Reading a Lipocalin Surface: A Minibinder Worked Through Edit by Edit

The surface to be covered belongs to a lipocalin/cytosolic fatty-acid binding domain-containing protein, and it has two characters. One is aromatic and greasy: F39, F95, F96, W97, P98 and F99, all in loops. The other is charged and polar: lysines K41, K57, K66, K81, K92 and K123, with acids E72 and E121 and the polar residues N37, H38, H102, H119 and Y124 among them. Every structure and every effect on binding described here comes from a computer model's predictions, not from experiment.

Target sequence: MTCTSYGRHQASDVRVVPYVNLNKYAGTWYEIARYPNHFQKGCVASTALYTLRDDGKIDVLNQCRKNTLEGELLSAKGTAKNVDKKTNAKLKVTFFWPFSGHYWIIDLGERYEYSVVGHPERKYLWILSRTPEMDDDLYNQILVRIKQQGYDVTKLMKTLQAEP

The binder is a 65-residue minibinder. An acidic N-terminal loop leads into helix 1, and helix 2 follows. In the starting model, the loop runs past W97, P98 and the nearby lysines, helix 1 spans from K123 and H38 to F96 and K66, and helix 2 rests on F96 to F99.

Starting design, the first reference: QEEDEDEIIELDEEDLDVYEIAAGFFLDYMDRLKRKQGKPLSDEEIRAMKKAFRDFMLAYLASKR

Computed backbone of the complex, before any changes:
């Protein structure tokens, strides 16, 4: 048996949260940890700003500092579309039209104080917070849930953030 | 052309690997041009680079068939 069966199981089992109020989800998010990816190579102090538009789409502004907290400010603008109106937890994000990527909200605090963003094939993972720091106990609880969803938590890299 | 559903291309995992590497190349190239000219790229320069990246990806996707 090849690794194909194992990989397909991982992709098909990702679940999203049952409901997201996108008005409450909007605003600024600080990245606490991420899977490595080429888009964020050298990024520290990464943040995302989501603005809900009147047409229901979401304006996305991702920012980071290059290599150090004092580094050049890098920005990427995109647009997200809600593609699962039952949950509002599955978005498709486009930074370079016409190509989109999946943005799946797989865990979300009751007060929208943290968010975990994954992918149906587990290619990407972000742990986001309304503040640049996250309580260690909460972080560890999130890791347990992420691992239960089949994500490899050892791939997560903590993101350097400026102190509040 | 903007975010029309009929024109959006969803990438599978293999295509996402190529997309990620290619986007990185174009972003690095744009950064190098910005530093060489000593000022931000113009809107026209940015659009040209985005078009080049888009054309590369479309050609790549077409070649897989």
């Amino acid at each position: 048996m090849t690794c194909t069966s194992y990989g397909r199981h991982q992709a098909s089992d990702v679940r999203v949260v049952p409901y997201v109020n996108l008005n409450k989800y909007a605003g600024t998010w600080y990245e606490i940890a991420r899977y490595p990816n080429h888009f964020q190579k050298g990024c520290v102090a990464s943040t995302a700003l989501y603005t809900l538009r009147d047409d229901g789409k979401i304006d996305v502004l991702n920012q980071c500092r290059k290599n150090t907290l004092e580094g050049e400010l890098l920005s990427a603008k995109g647009t997200a579309k809600n593609v699962d109106k039952k949950t509002n937890a599955k978005l498709k994000v486009t930074f370079f039209w016409p190509f989109s990527g999946h943005y799946w909200i797989i865990d979300l605090g009751e007060r929208y104080e943290y968010s975990v963003v994954g992918h149906p094939e587990r290619k990407y993972l972000w742990i986001l917070s309304r503040t640049p720091e996250m309580d260690d106990d909460l972080y560890n609880q999130i890791l347990v849930r992420i691992k239960q969803q089949g994500y490899d938590v050892t791939k997560l890299m903590k993101t350097l953030q400026a102190e509040p | 052309q903007e975010e029309d559903e009929d024109e959006i291309i969803e990438l599978d995992e293999e295509d996402l690997d190529v997309y990620e590497i290619a986007a990185g190349f174009f972003l690095d190239y744009m950064d190098r041009l910005k530093r060489k000219q000593g000022k931000p790229l113009s809107d026209e320069e940015i659009r040209a680079m985005k078009k080049a990246f888009r054309d590369f990806m479309l050609a790549y996707l077409a070649s897989k068939r």

Each design below edits the current reference. If its edits are adopted, it becomes the next reference; otherwise they are dropped.

1. Q: E20 sits in helix 1 of the binder, against target residues N37, H38 and F39, with hydrogen bonds to the backbone of H38 and to Y124. What does E20Y do?
A: It is predicted to destabilize the complex strongly, so the reference stays. The model finds no reliable placement for Y20. A likely reason is that tyrosine brings bulk and gives up the charged, hydrogen-bonding group that glutamate offers this polar patch.

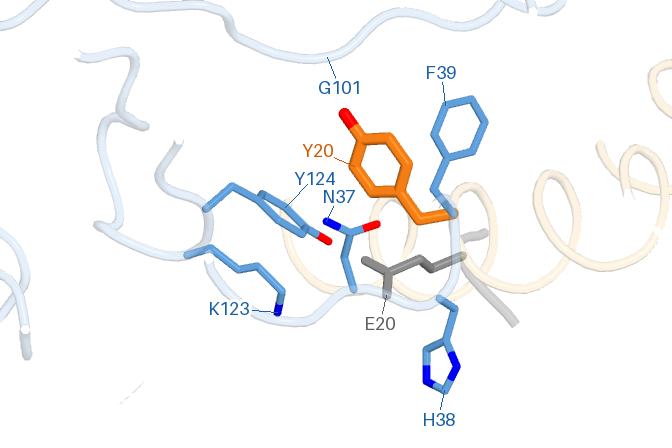
Close-up of E20Y, with the old side chain in gray, the new one in orange and target residues including N37, H38, F39 and Y124 in blue. Here and below, any dashes link polar atoms that lie close in one sampled model; a bond that most other predictions lack is treated as absent in the text.

2. Q: Three edits come together: I21F, F53H and L61Y. In helix 1, I21 lies against H38; in helix 2, F53 covers F96 and F99, while L61 only grazes F99. How does the design fare?
A: Computed binding goes down sharply, and the reference is kept. No trustworthy pose emerges, so the contacts cannot say which edit matters. Histidine is more polar than phenylalanine, which may suit F96 and F99 less well.

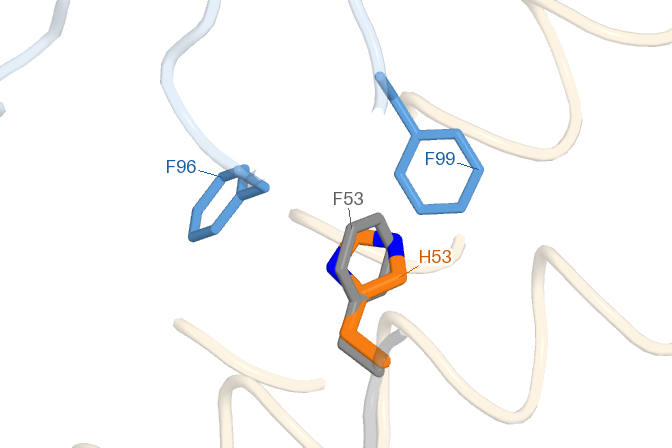
Close-up of F53H near target residues F96 and F99, with the variant laid onto the earlier design's pose.

3. Q: R35, in helix 1, sits close to K66 of the target, positive facing positive. What follows from R35H?
A: Predicted binding is essentially unchanged, and the edit is not adopted. H35 makes no lasting contact with the target, while E5 of the binder picks up a salt bridge with K57. The like-charge neighbor was probably costing little in the model.

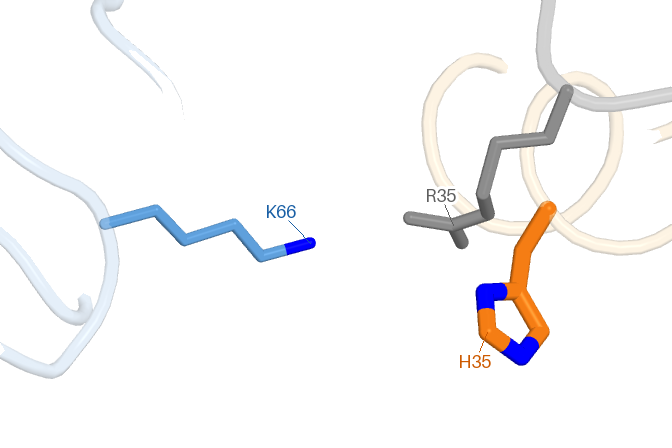
Close-up of R35H beside target residue K66.

4. Q: The next design carries E3F, I9T and F53Y. In the loop, E3 has only slight contact with K57, and I9 pairs backbone to backbone with P98 and S100 while its side chain covers P98 and F99. F53 lies on F96 and F99. What is the combined effect?
A: The three edits together are expected to reduce affinity, and the reference holds. The new side chains have no dependable modelled position. Threonine is more polar than isoleucine, a plausible handicap beside P98 and F99, but the edits cannot be separated.

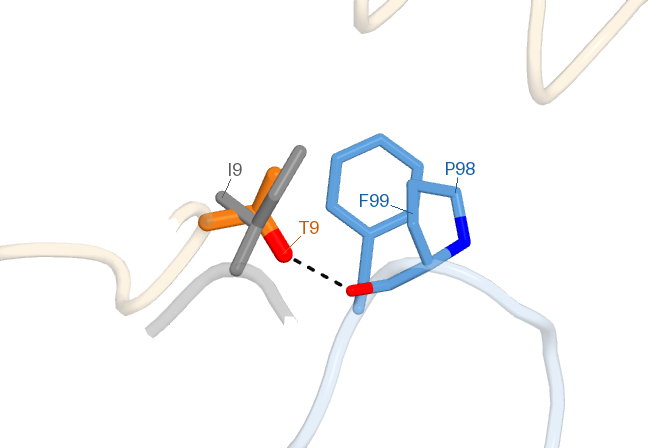
Close-up of I9T with target residues P98 and F99.

5. Q: Now I8F, R54F and M57Y arrive together. I8, in the loop, touches P98; in helix 2, R54 spans W97, P98 and F99, and M57 rests on F99. Do the added aromatics help on this aromatic surface?
A: The complex is predicted to be strongly destabilized, and the reference does not change. The pose is unreliable, so blame cannot be assigned. Three larger or reshaped side chains may simply be hard to fit at once.

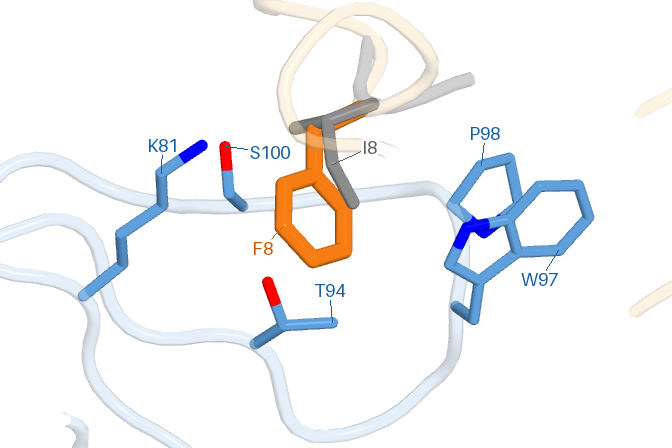
Close-up of I8F with target residues K81, T94, W97, P98 and S100.

6. Q: Helix 1 takes A23V, F26Y and M30K. A23 touches F39, whereas F26 and M30 have no lasting target contact. What changes?
A: Predicted binding is improved, and all three edits are carried forward. V23 now reaches both F39 and F96, and Y26 lies against F96; K30 still touches nothing steadily, and L27 loses F96. Extra nonpolar and aromatic cover over F39 and F96 is the likely gain, though no single edit is isolated.

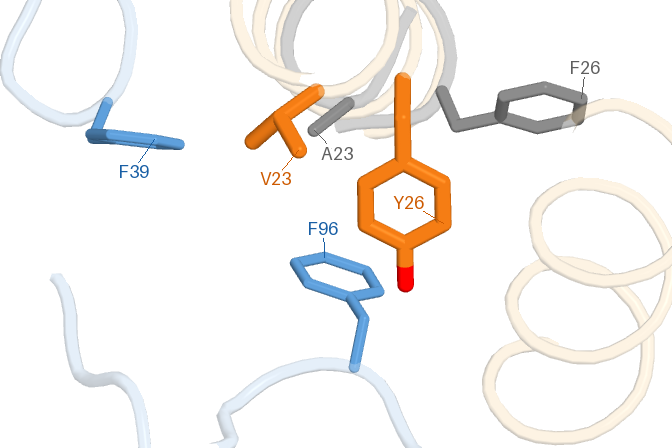
Close-up of A23V and F26Y with target residues F39 and F96.

7. Q: From this new reference come I8L, L16M and R35S. I8 touches P98, L16 in helix 1 touches K123 and Y124, and R35 still sits near K66. What is the result?
A: Computed binding barely moves, so the edits are set aside. L8 keeps P98, M16 adds F39 to its old neighbors, and S35 has no steady contact. These are mostly swaps of like for like in nonpolar character, which fits a flat outcome.

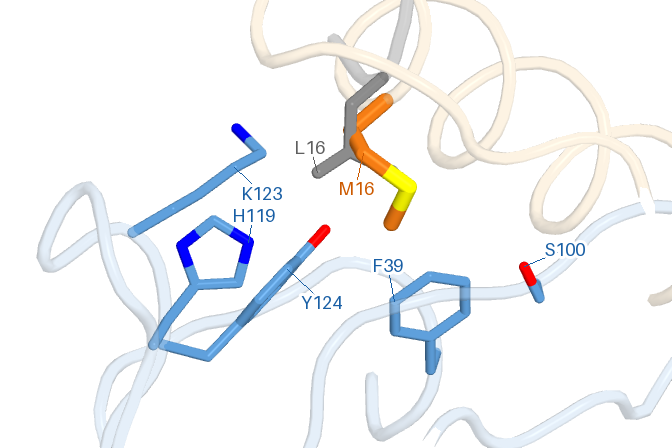
Close-up of L16M with target residues including F39, K123 and Y124.

8. Q: I8L returns, this time with E20L and L27M. E20 still holds its contacts and hydrogen bonds around H38 and Y124, and L27 has a slight touch on F39. What happens?
A: A large loss of affinity is expected, and the reference remains. The model gives no dependable pose. Leucine cannot supply glutamate's charge or hydrogen bonds at position 20, a reasonable suspect, although the design does not isolate it.

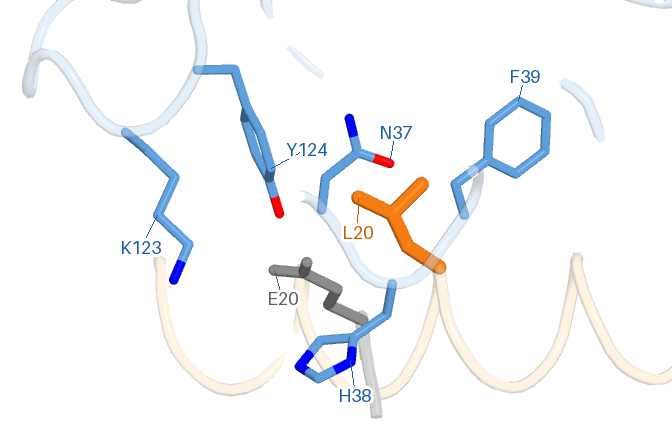
Close-up of E20L with target residues N37, H38, F39, K123 and Y124.

9. Q: E7, in the loop, lies against W97. What does the single edit E7Q do?
A: It leaves predicted binding about where it was, and it is not adopted. Q7 still lies against W97. The contact seems not to depend on the negative charge, since a neutral side chain of similar size keeps it.

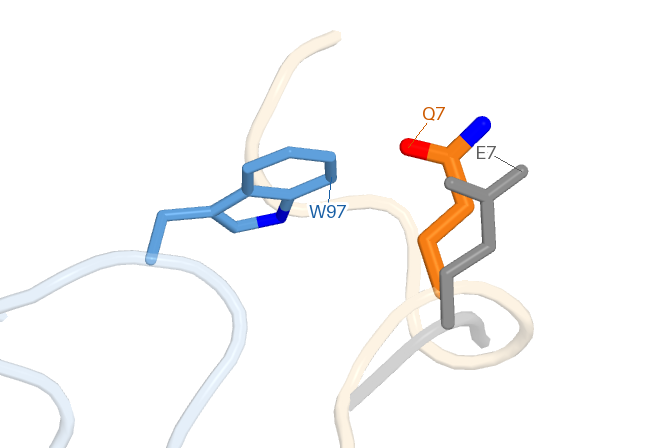
Close-up of E7Q with target residue W97.

10. Q: L16, near the start of helix 1, rests on K123 and Y124. What does L16E do on its own?
A: It is predicted to stabilize the complex, and E16 joins the reference. The new side chain hydrogen-bonds to H119 and stays against K123, while E20 gains contact with Y124. An acid beside a lysine is a better chemical match than a leucine, which probably explains the gain.

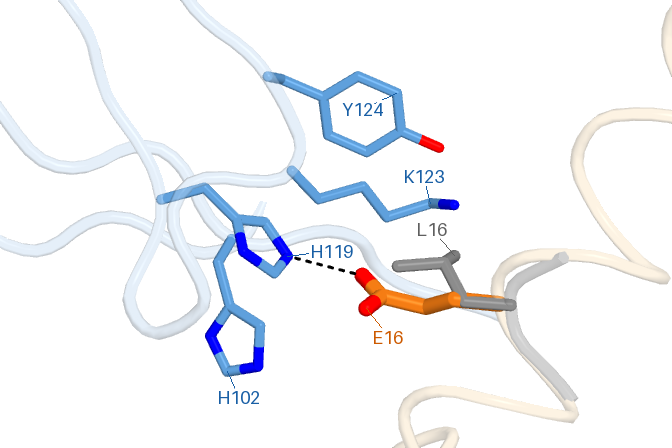
Close-up of L16E with target residues H102, H119, K123 and Y124.

11. Q: E3D, I8F and E20W come as a set. E3 now lies on W97 and I8 on P98; E20 touches N37, H38, F39 and Y124, with hydrogen bonds to H38 and Y124 and a salt bridge to K123. What is the outcome?
A: Overall, predicted binding is about unchanged, and the reference stands. The pose shifts: F8 spreads from K81 to S100, W20 meets F39, F95, G101 and Y124, and D6 pairs with K57. Meanwhile E16 loses K123, and Y19 and V23 lose F39. Gains and losses may cancel.

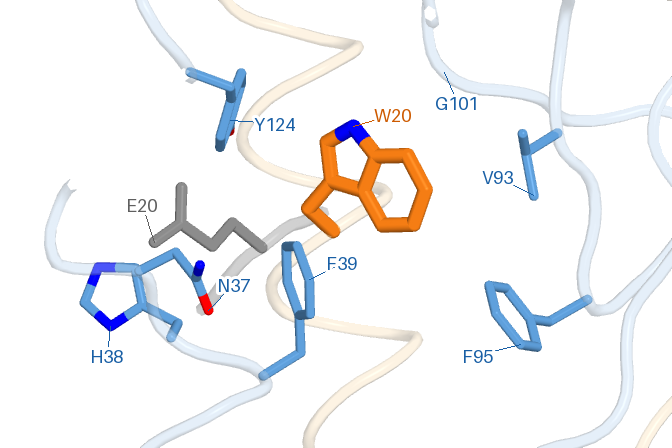
Close-up of E20W with target residues including H38, F39, F95, G101 and Y124.

12. Q: The next set is E5D, I9V and E13S. E5 pairs with K57, I9 covers P98 and F99 with a backbone bond to P98, and E13, in helix 1, sits near the like-charged E121. How does the design respond?
A: The combination is expected to enhance affinity, and it becomes the reference. D5 pairs with both K57 and K81, V9 keeps its contacts, and S13 hydrogen-bonds to E121 while its backbone bonds to K123. E16 gains a salt bridge with K123 as E20 loses one. Relief of the repulsion at E121 is a likely contributor, but the edits are not separated.

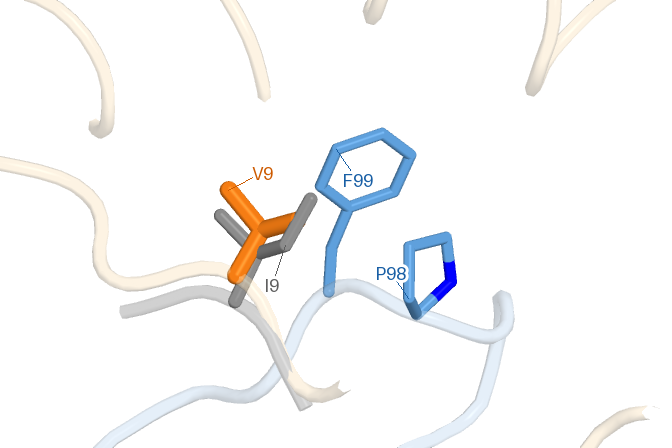
Close-up of I9V with target residues P98 and F99.

13. Q: E2M, E3W and M57V are made together. E2 and E3 both lie on W97, E2 also with a backbone hydrogen bond to it, and M57 rests on F99. Is the larger aromatic at position 3 useful here?
A: As a group, the edits lower computed binding, and none is kept. W3 touches T94 as well as W97, and V57 holds F99, but M2 loses its steady contact and Y19 loses F96. The lost cover on W97 and F96 may outweigh what W3 adds.

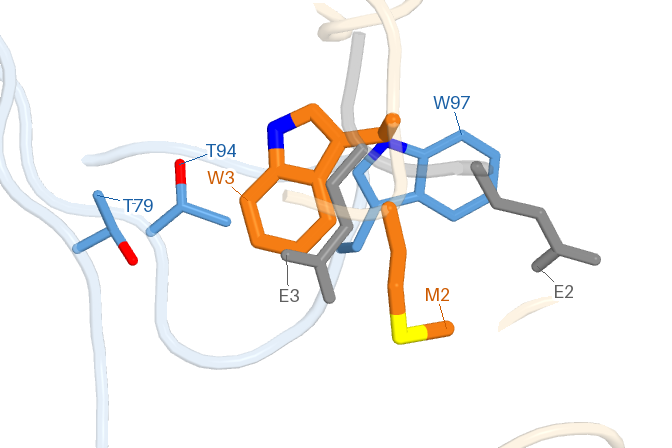
Close-up of E3W and E2M with target residues T79, T94 and W97.

14. Q: S13D, E16L and Y26F are all in helix 1. S13 bonds with E121 and K123, E16 with H119 and K123, and Y26 lies on F96. What do they do jointly?
A: Together they are predicted to destabilize the complex badly, leaving the reference in place. D13 has only faint contact with E121 and K123, L16 touches K123 without a salt bridge, F26 keeps F96, and Y19 loses it. Restoring an acid near E121 and removing one near K123 both run against charge matching.

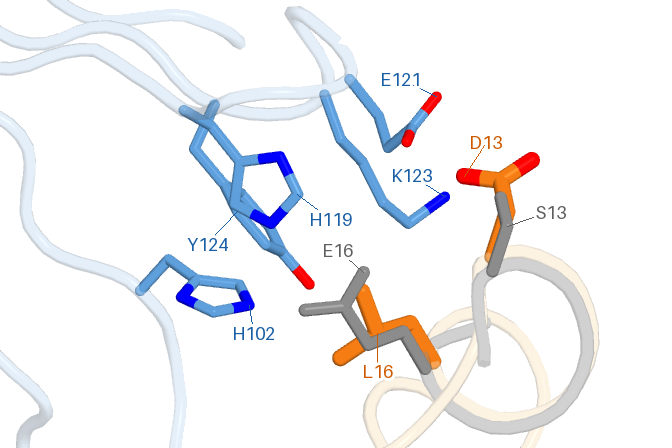
Close-up of E16L and S13D with target residues H102, H119, E121, K123 and Y124.

15. Q: D28, in helix 1, forms a salt bridge with K41. What does D28Q cost or gain?
A: Neither much: predicted binding is unchanged to within a small margin, and the reference is retained. Q28 has only faint contact with K41. This salt bridge therefore seems to add little in the model.

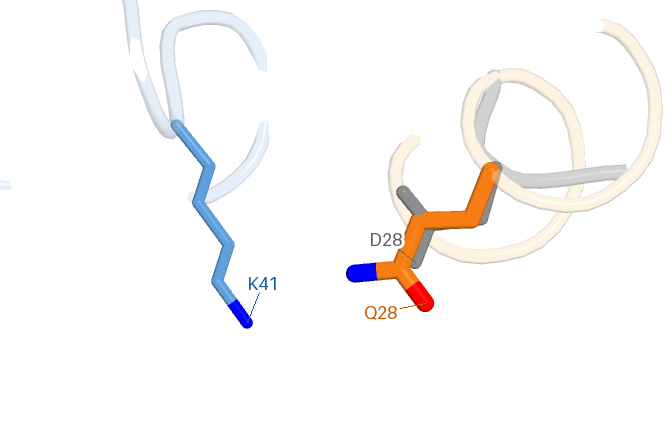
Close-up of D28Q with target residue K41.

16. Q: E2S, G24E and D31N are combined. E2 lies on W97 and bonds to it through its backbone, G24 just reaches H38, and D31 pairs with K66 while sitting near the acid E72. What is the effect?
A: Computed binding falls a long way, and the edits are discarded. With no reliable pose, the contacts do not explain why. Asparagine cannot form the salt bridge that D31 makes with K66, which is one possible cost among three edits.

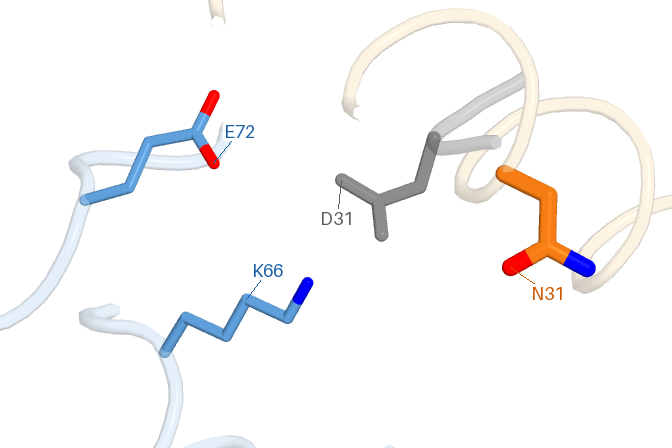
Close-up of D31N with target residues K66 and E72, the variant laid onto the earlier design's pose.

17. Q: E7Y, I21T and Y26R follow. E7 lies on W97, I21 has slight contact with H38, and Y26 covers F96. Where does this lead?
A: To a much weaker predicted complex, in a different pose, so the reference survives. R26 touches F96 and P98 and hydrogen-bonds to the backbone of W97; the backbone of Y7 bonds to K92; T21 has no steady contact. The new contacts evidently do not make up for the old arrangement, but they do not show which edit displaces it.

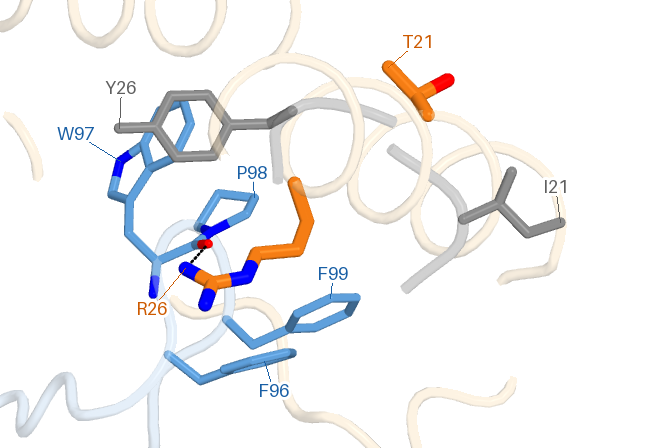
Close-up of Y26R and I21T with target residues F96, W97, P98 and F99, the old binder laid onto the new pose.

18. Q: Y19W, E20F and K34R are tried together in helix 1. Y19 covers F39, F96 and F99, E20 holds N37, H38, F39 and Y124, and K34 pairs with E72. What comes of them?
A: Affinity is expected to drop steeply, and the edits are not adopted. W19 reaches more residues, from T94 to G101, and R34 keeps its salt bridge, but F20 loses N37 and H38, I8 loses P98, and F53 loses F99. Losing glutamate's polar bonds at position 20 is a plausible part of the cost; the wider contacts of W19 do not rescue it.

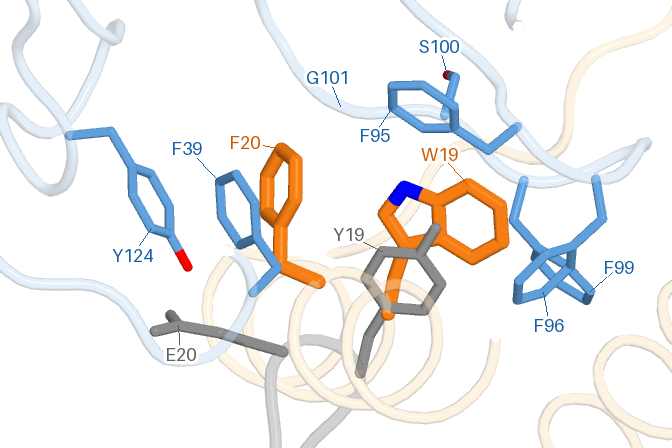
Close-up of Y19W and E20F with target residues including F39, F96, F99, G101 and Y124.

The best design overall is the reference set by E5D, I9V and E13S, which also carries A23V, F26Y, M30K and L16E. It is predicted to bind far better than the starting design.

Final design: QEEDDDEIVELDSEDEDVYEIAVGFYLDYKDRLKRKQGKPLSDEEIRAMKKAFRDFMLAYLASKR

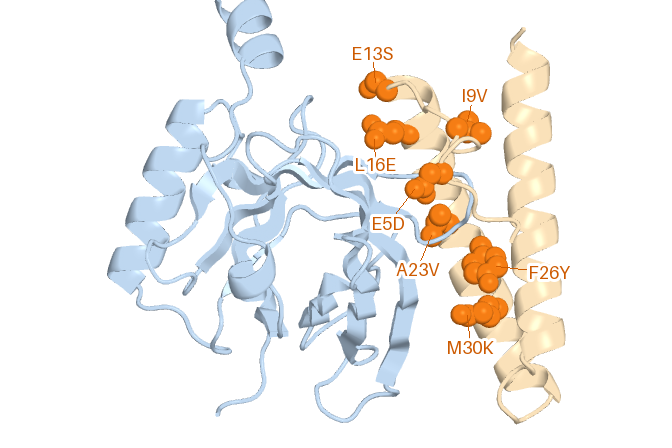
The whole final complex, with the target in pale blue, the binder in pale orange and the side chains that differ from the start as orange spheres.

What does this target want from a binder? The predictions favor matching its two characters separately. Over F39, F96 and F99, they favor nonpolar and aromatic side chains: V23, Y26 and Y19 on helix 1, with F53, M57 and L58 on helix 2. V9 suits P98 and F99, and both isoleucine and valine serve there in good designs. Replacements at 53 and 57 appear only in losing groups, so caution is sensible but the fault is unproven.

Around the lysines, the predictions favor acids. The clearest case is E16 near K123 and H119, where the change from leucine helps on its own. D5 near K57 and K81 and D31 near K66 fit the same logic, with less certainty because their edits came in groups. Near E121, a small polar residue such as S13 looks preferable to another acid.

E20 deserves the most protection. Tyrosine there is costly by itself, and leucine and phenylalanine appear in designs that lose heavily; tryptophan is tolerated only in a set that shifts the pose. Not every contact matters equally, however. E7Q, D28Q and R35H each change little, so those positions have some freedom, though not necessarily for any side chain. Above all, the predictions advise against adding bulk merely to gain contacts: a wider footprint can come with lost contacts elsewhere and weaker predicted binding.